User: The target is the hemerythrin-like domain-containing protein from Caminibacter mediatlanticus.

Target sequence: MFVKSVSEKFNKIVKNINKPYLVKKLEKDHEVILNFLEKIKGNIKNKNYSKAFHILNEMFYSYKKHILYENNYLYPKLFKKYYGYENIIEAIKEIKDEEENISKAIDRLMIIYEAPWVIEKNHKEFLSDIENFSLILKERVDFEESRLFVLY

Starting minibinder: QKLSLSELKRRRLALLSLIRRVKRRIRAYSAFLTRIVSNAGSDGGGSSEERDKEQREILESWIEAYEERLKKLEKLVEEVEEELEEEEEE

Folding the sequences together gives this model.
Amino acid sequence: MFVKSVSEKFNKIVKNINKPYLVKKLEKDHEVILNFLEKIKGNIKNKNYSKAFHILNEMFYSYKKHILYENNYLYPKLFKKYYGYENIIEAIKEIKDEEENISKAIDRLMIIYEAPWVIEKNHKEFLSDIENFSLILKERVDFEESRLFVLY
Amino acid sequence: QKLSLSELKRRRLALLSLIRRVKRRIRAYSAFLTRIVSNAGSDGGGSSEERDKEQREILESWIEAYEERLKKLEKLVEEVEEELEEEEEE
Repeated sequence: MFVKSVSEKFNKIVKNINKPYLVKKLEKDHEVILNFLEKIKGNIKNKNYSKAFHILNEMFYSYKKHILYENNYLYPKLFKKYYGYENIIEAIKEIKDEEENISKAIDRLMIIYEAPWVIEKNHKEFLSDIENFSLILKERVDFEESRLFVLY
Repeated sequence: QKLSLSELKRRRLALLSLIRRVKRRIRAYSAFLTRIVSNAGSDGGGSSEERDKEQREILESWIEAYEERLKKLEKLVEEVEEELEEEEEE
């Protein structure tokens, strides 16, 4: 256990030093998107509903652009690298398919909260929906950065 | 701020949905792992064995990650359910 923990820490350090540009970009995207979510929550608590709406739209476009990068550059490279590794390819496909569910969740947020007055009228539900989306996204980000991106 | 009864119920549903998804992943990856182990005795080849080992190590690592997440999510559900009991007790 302790020997394994030291070995894992050393390997993590080495991978961070040699981290590919694409991974660094994707991790930065994660940071930006999560920060938008925190700002949305802060603005709702301060009753700045118009600003929360603006940041929600910025977060939406940042998320969609981020997913486009993953689909165009990350996943094709992983599928090429692990060609012939049937079980890993299938596992990566399941992770990719879950991203579509997260993308649908944010689409639903944009449909429901279409204007600042909708957010204001339903601000408690909106805050709850944002916190629940943040929970789902943080779980996904933790997995991508610790387990998926290291395969790139 | 303390969550309302409605907000707690929405939180509980979101957590349970996430738990269901995590359990599905663990089951799928465990099935892939079982398939690798079942096939290992049929060939015995060197490069196939190395490929199987790499797949097992990655899948075991992913299962471990999801099992840790499952434990955290289950604890969060317990906390929400405790708060729900307090709110429903008057």

Advisor: All structures and outcomes here are computed predictions, and none rests on a binding measurement.

User: What does A28I/I58S/A65T do to the starting design?

Advisor: Predicted affinity falls sharply. On the binder's second helix, I58 rests against target Y82, I88 and L151, whereas the small, polar serine only grazes I88. That probably outweighs T65's new hydrogen bond to target R147. I28, like the alanine, hardly reaches target E94. The starting design remains the template.

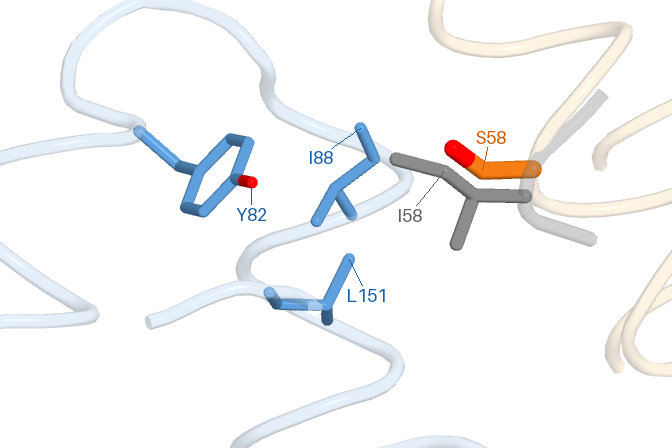
I58S beside Y82, I88 and L151, with the old side chain gray, the new one orange and target residues blue. Dashes in these pictures mark polar contacts in a single prediction; the text goes by what most predictions agree on, which may be fewer bonds.

User: How about E7N/R25K/R51K?

Advisor: It comes out ahead in the prediction and becomes the template. On the first helix, N7 settles against target E125 and S128, perhaps because removing a negative charge eases the approach. K25 keeps the salt bridge to target E98 and trades a hydrogen bond to E94's backbone for contact with I95. K51 stays on target Y85 but leaves G84.

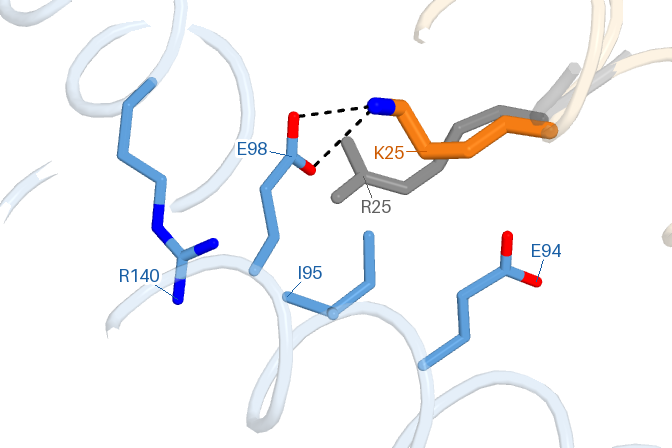
R25K with target E94, I95, E98 and R140.

User: And R10K/R11L/A65G?

Advisor: A large predicted loss, with no reliable placement on the target. In the template, R10 pairs with target D129, R11 hydrogen-bonds to target N132, and A65 lies against target R147. Leucine cannot make that hydrogen bond and glycine may loosen the helix, but the cause is uncertain.

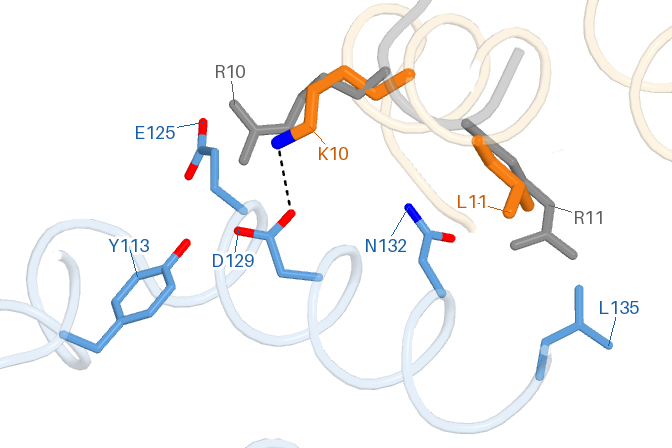
R11L and R10K near target Y113, E125, D129, N132 and L135.

User: What happens with Q55H/I58V/Y66W?

Advisor: The calculation strongly disfavors it. The binder's Q55 hydrogen-bonds to target N87 and the backbone of N87 and I88. Histidine packs nearby without those bonds, a plausible source of the loss. V58 gives up target Y82, while W66 keeps the tyrosine's contacts with target I95 and F143.

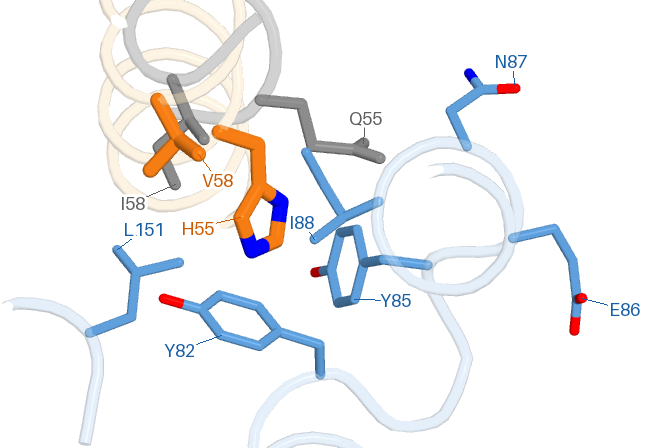
Q55H and I58V among target Y82, Y85, N87, I88 and L151.

User: What about L15N/R24M/K25W?

Advisor: This is expected to be a much weaker binder. N15 drops the leucine's hydrophobic contact with target L135, and uncharged W25 touches target E98 without the salt bridge. Either could matter. Position 24 has no lasting contact before or after.

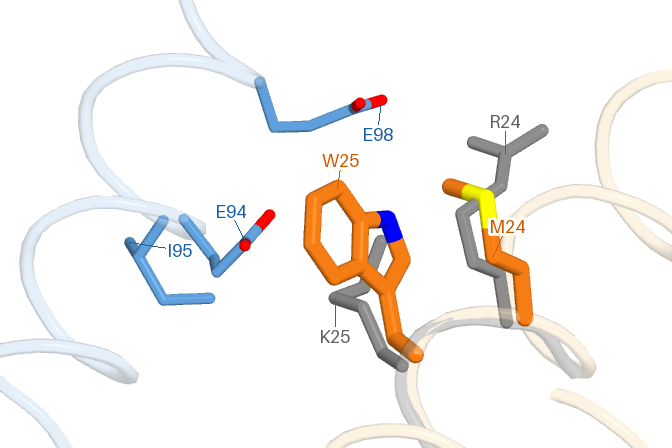
K25W and R24M near target E94, I95 and E98.

User: How does R10W/W62Y/R69Y fare?

Advisor: It falls far behind in the prediction, and its binding position is unresolved. The template's W62 nestles among target A91, I92, I95, F143, R147, L148 and L151, where a tyrosine hydroxyl may fit poorly. The other swaps remove the charges that pair with target D129 and E139, so the blame cannot be assigned.

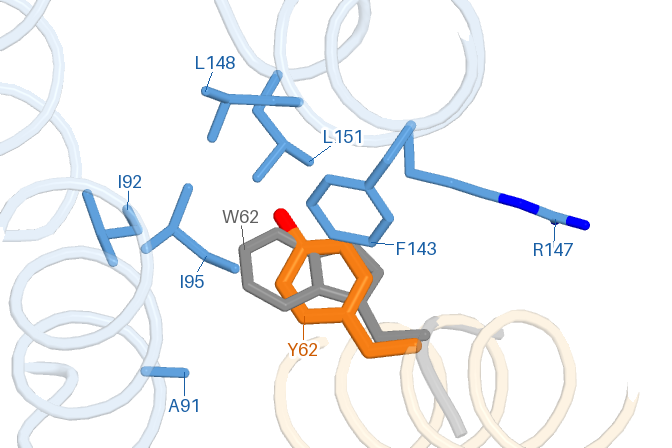
W62Y, overlaid on the template's pose, among target A91, I92, I95, F143, R147, L148 and L151.

User: And R10T/K51V/Y66V?

Advisor: Predicted affinity drops. T10 loses the salt bridge to target D129, which may be the main cost. V51 still meets target Y85, and V66 keeps target F143 but not I95. The binder's Q55 also loses a hydrogen bond to target N87.

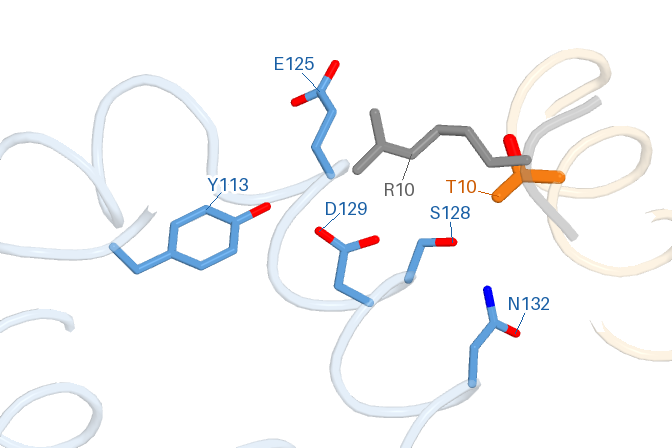
R10T near target E125, S128, D129 and N132.

User: What does N7W/F32R/A65E give?

Advisor: Essentially no predicted change, so the template stays. W7 hydrogen-bonds to target E131, R32 forms salt bridges with target E90 and E94, and E65 pairs with target R147. These exposed bonds compete with water and may only offset lost packing, including F32's on target A91.

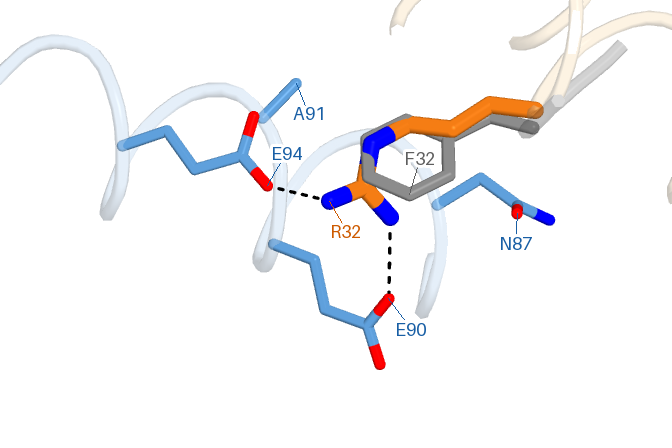
F32R with target N87, E90, A91 and E94.

User: What about K25H/F32N/W62V?

Advisor: The calculation disfavors it heavily and finds no dependable pose. Valine is probably too small for the hydrophobic site W62 fills. The other swaps also weaken the charge facing target E98 and remove the ring on target A91.

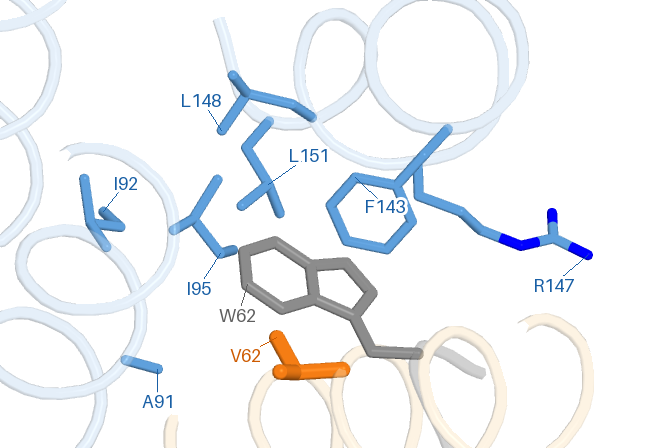
W62V among target A91, I92, I95, F143, R147, L148 and L151.

User: How about F32L/K51L/E54D?

Advisor: It comes out level with the template in the prediction and is not kept. L32 retains target E90 and A91 while leaving N87, so a ring seems unnecessary there. L51 and D54 both stay against target Y85, with D54 adding a hydrogen bond.

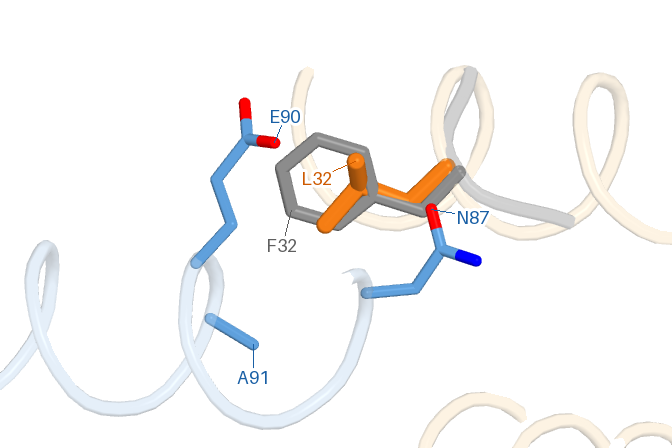
F32L beside target N87, E90 and A91.

User: And F32L/I58V/Y66F?

Advisor: A predicted gain, making this the new template. L32 again covers target E90 and A91, V58 holds target I88 and L151 without Y82, and F66 keeps target F143 but not I95. Each touches less than before, although the binder's Q55 now also packs against target N87, so the contacts do not readily explain the gain. V58's presence here suggests the other swaps drove the loss with Q55H/I58V/Y66W.

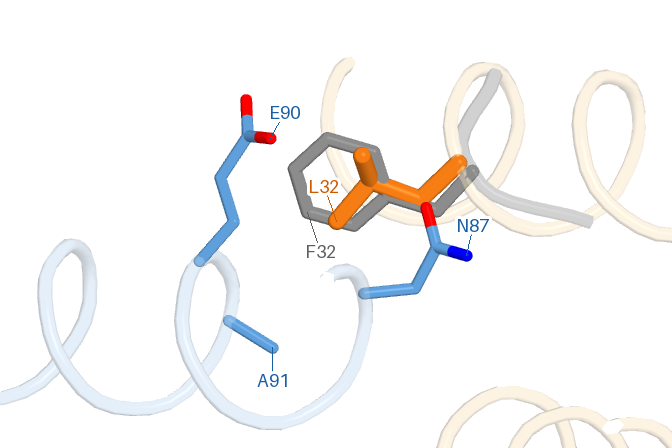
F32L facing target N87, E90 and A91.

User: What does A28K/W62F/K72R do?

Advisor: Predicted affinity holds about steady, and the template stands. F62 keeps target A91, F143, R147 and L151 but loses I92, I95, L148 and the hydrogen bond to R147's backbone. Compensation may come from the binder's Y29 and F66 reaching target I95, and from new salt bridges, K28 to target E94 and R72 to target E139.

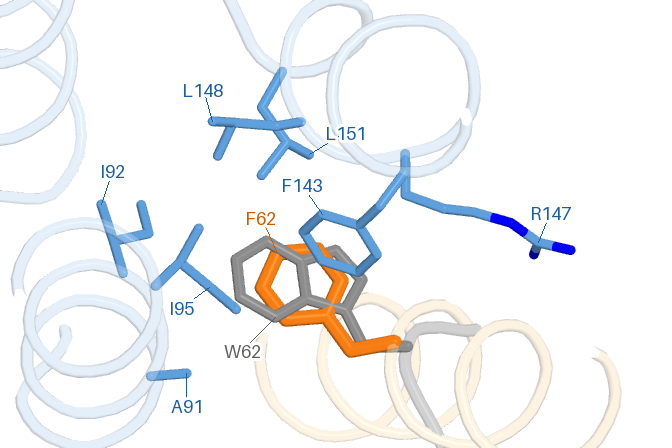
W62F among target A91, I92, I95, F143, R147, L148 and L151.

User: And R10K/W62F/K72R?

Advisor: Another predicted tie, also not kept. K10 preserves the salt bridge to target D129 and adds E125, so lysine seems adequate. F62 sits as before, and R72 pairs with target E139 and D142. Both rounds with W62F include K72R, so phenylalanine's effect alone is unknown.

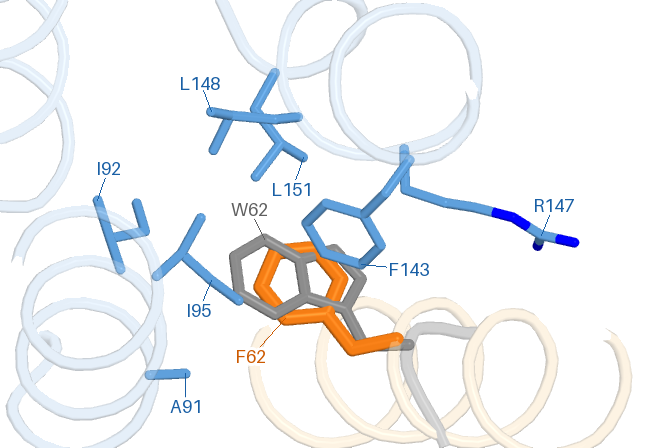
W62F with target A91, I92, I95, F143, R147, L148 and L151.

User: How does R11K/I36T/Q55K turn out?

Advisor: It is expected to be a far weaker binder. K55 lies on target Y85 and I88 but, like histidine, lacks the glutamine's hydrogen bonds. K11 loses the bond to target N132, and T36 scarcely reaches target N87, so both ends of the interface appear to loosen.

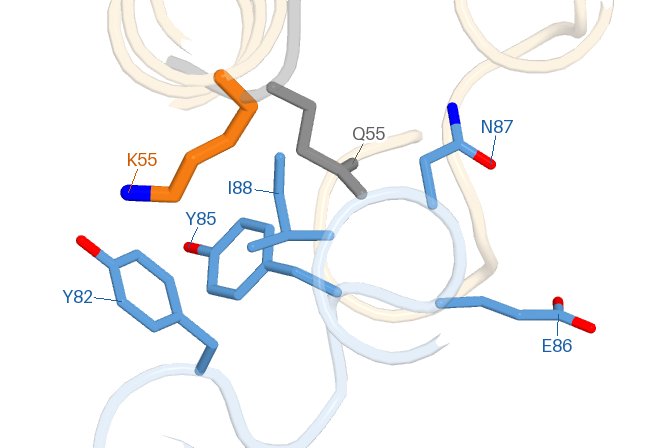
Q55K near target Y82, Y85, E86, N87 and I88.

User: What about L18M/E54T/E64I?

Advisor: The calculation has no real preference, leaving the template in place. M18 covers target L135 and I136 as leucine does, T54 stays on target Y85, and position 64 only brushes target R147 either way. Such similar contacts fit the flat result.

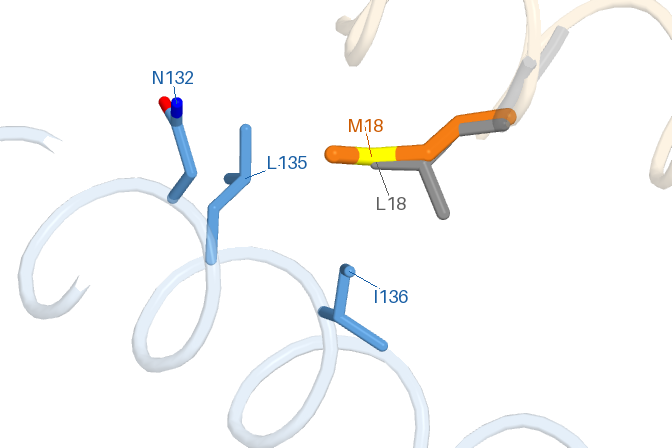
L18M beside target N132, L135 and I136.

User: And R11M/V58L/L76I?

Advisor: It comes out behind in the prediction. M11 loses the hydrogen bond to target N132, and I76 slips away from target L135. L58 still touches target I88 and L151, but its different shape may nudge the binder's W62, which loses L151 and its bond to R147's backbone.

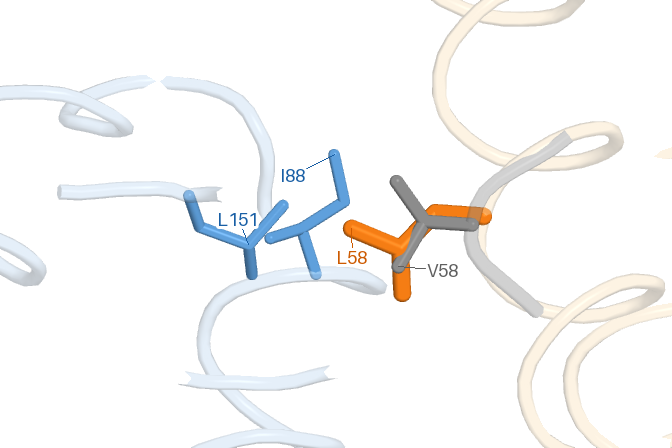
V58L with target I88 and L151.

User: What happens with R11S/K51W/Q55I?

Advisor: Predicted affinity falls steeply. W51 spreads across target K81, Y82 and Y85, but I55 cannot form the glutamine's hydrogen bonds, and S11 no longer bonds to target N132. The extra packing apparently cannot replace those polar anchors.

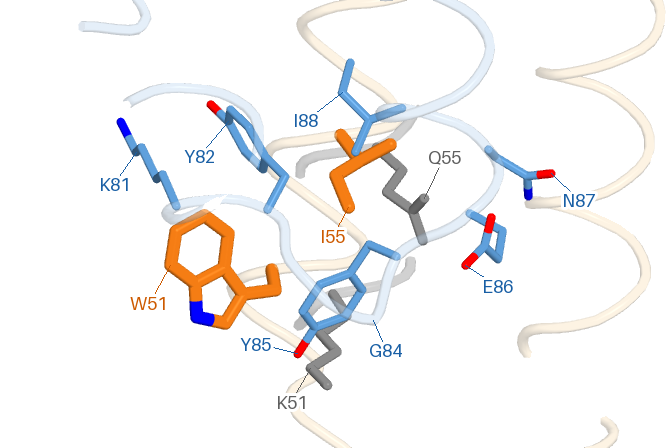
Q55I and K51W near target K81, Y82, Y85, N87 and I88.

User: Which design is best overall?

Advisor: The template carrying E7N/R25K/F32L/R51K/I58V/Y66F. It is expected to be a stronger binder than the start, and its interface is predicted with confidence.

Final sequence: QKLSLSNLKRRRLALLSLIRRVKRKIRAYSALLTRIVSNAGSDGGGSSEEKDKEQREVLESWIEAFEERLKKLEKLVEEVEEELEEEEEE

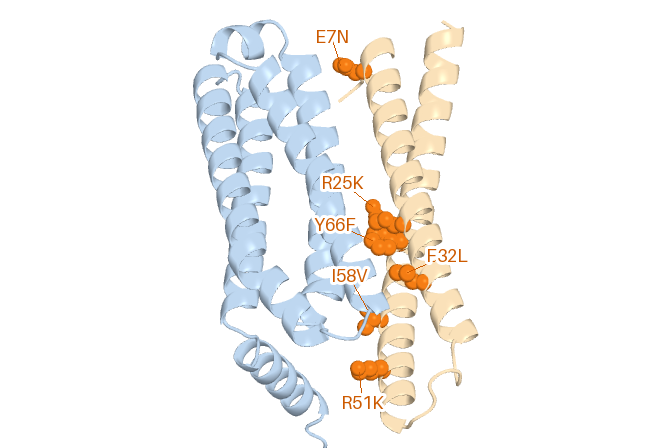
The final complex, with the target pale blue, the binder pale orange and side chains changed from the start as orange spheres.

User: What does this target want from a binder?

Advisor: Every round combines swaps, so lessons about single positions are inferences. The predictions favor a hydrophobic center on the binder's second helix: tryptophan, or possibly phenylalanine, at 62 between target A91, F143 and L151, valine or isoleucine at 58 against I88, and phenylalanine at 66 on F143. On the first helix, they favor nonpolar side chains at 15 and 18 over target L135, and leucine suffices at 32.

Around these, they favor Q55 bonding to target N87 and the neighboring backbone, and R11 bonding to target N132. Every variant replacing either comes out behind. Positive charges at 10, 25 and 69 suit the acidic target residues D129, E98 and E139, while positions 54 and 64 look tolerant.

The calculation disfavors designs that give up those polar anchors, put serine at 58, or put valine or tyrosine at 62. Adding salt bridges around the rim brings no net predicted gain in the combinations tried.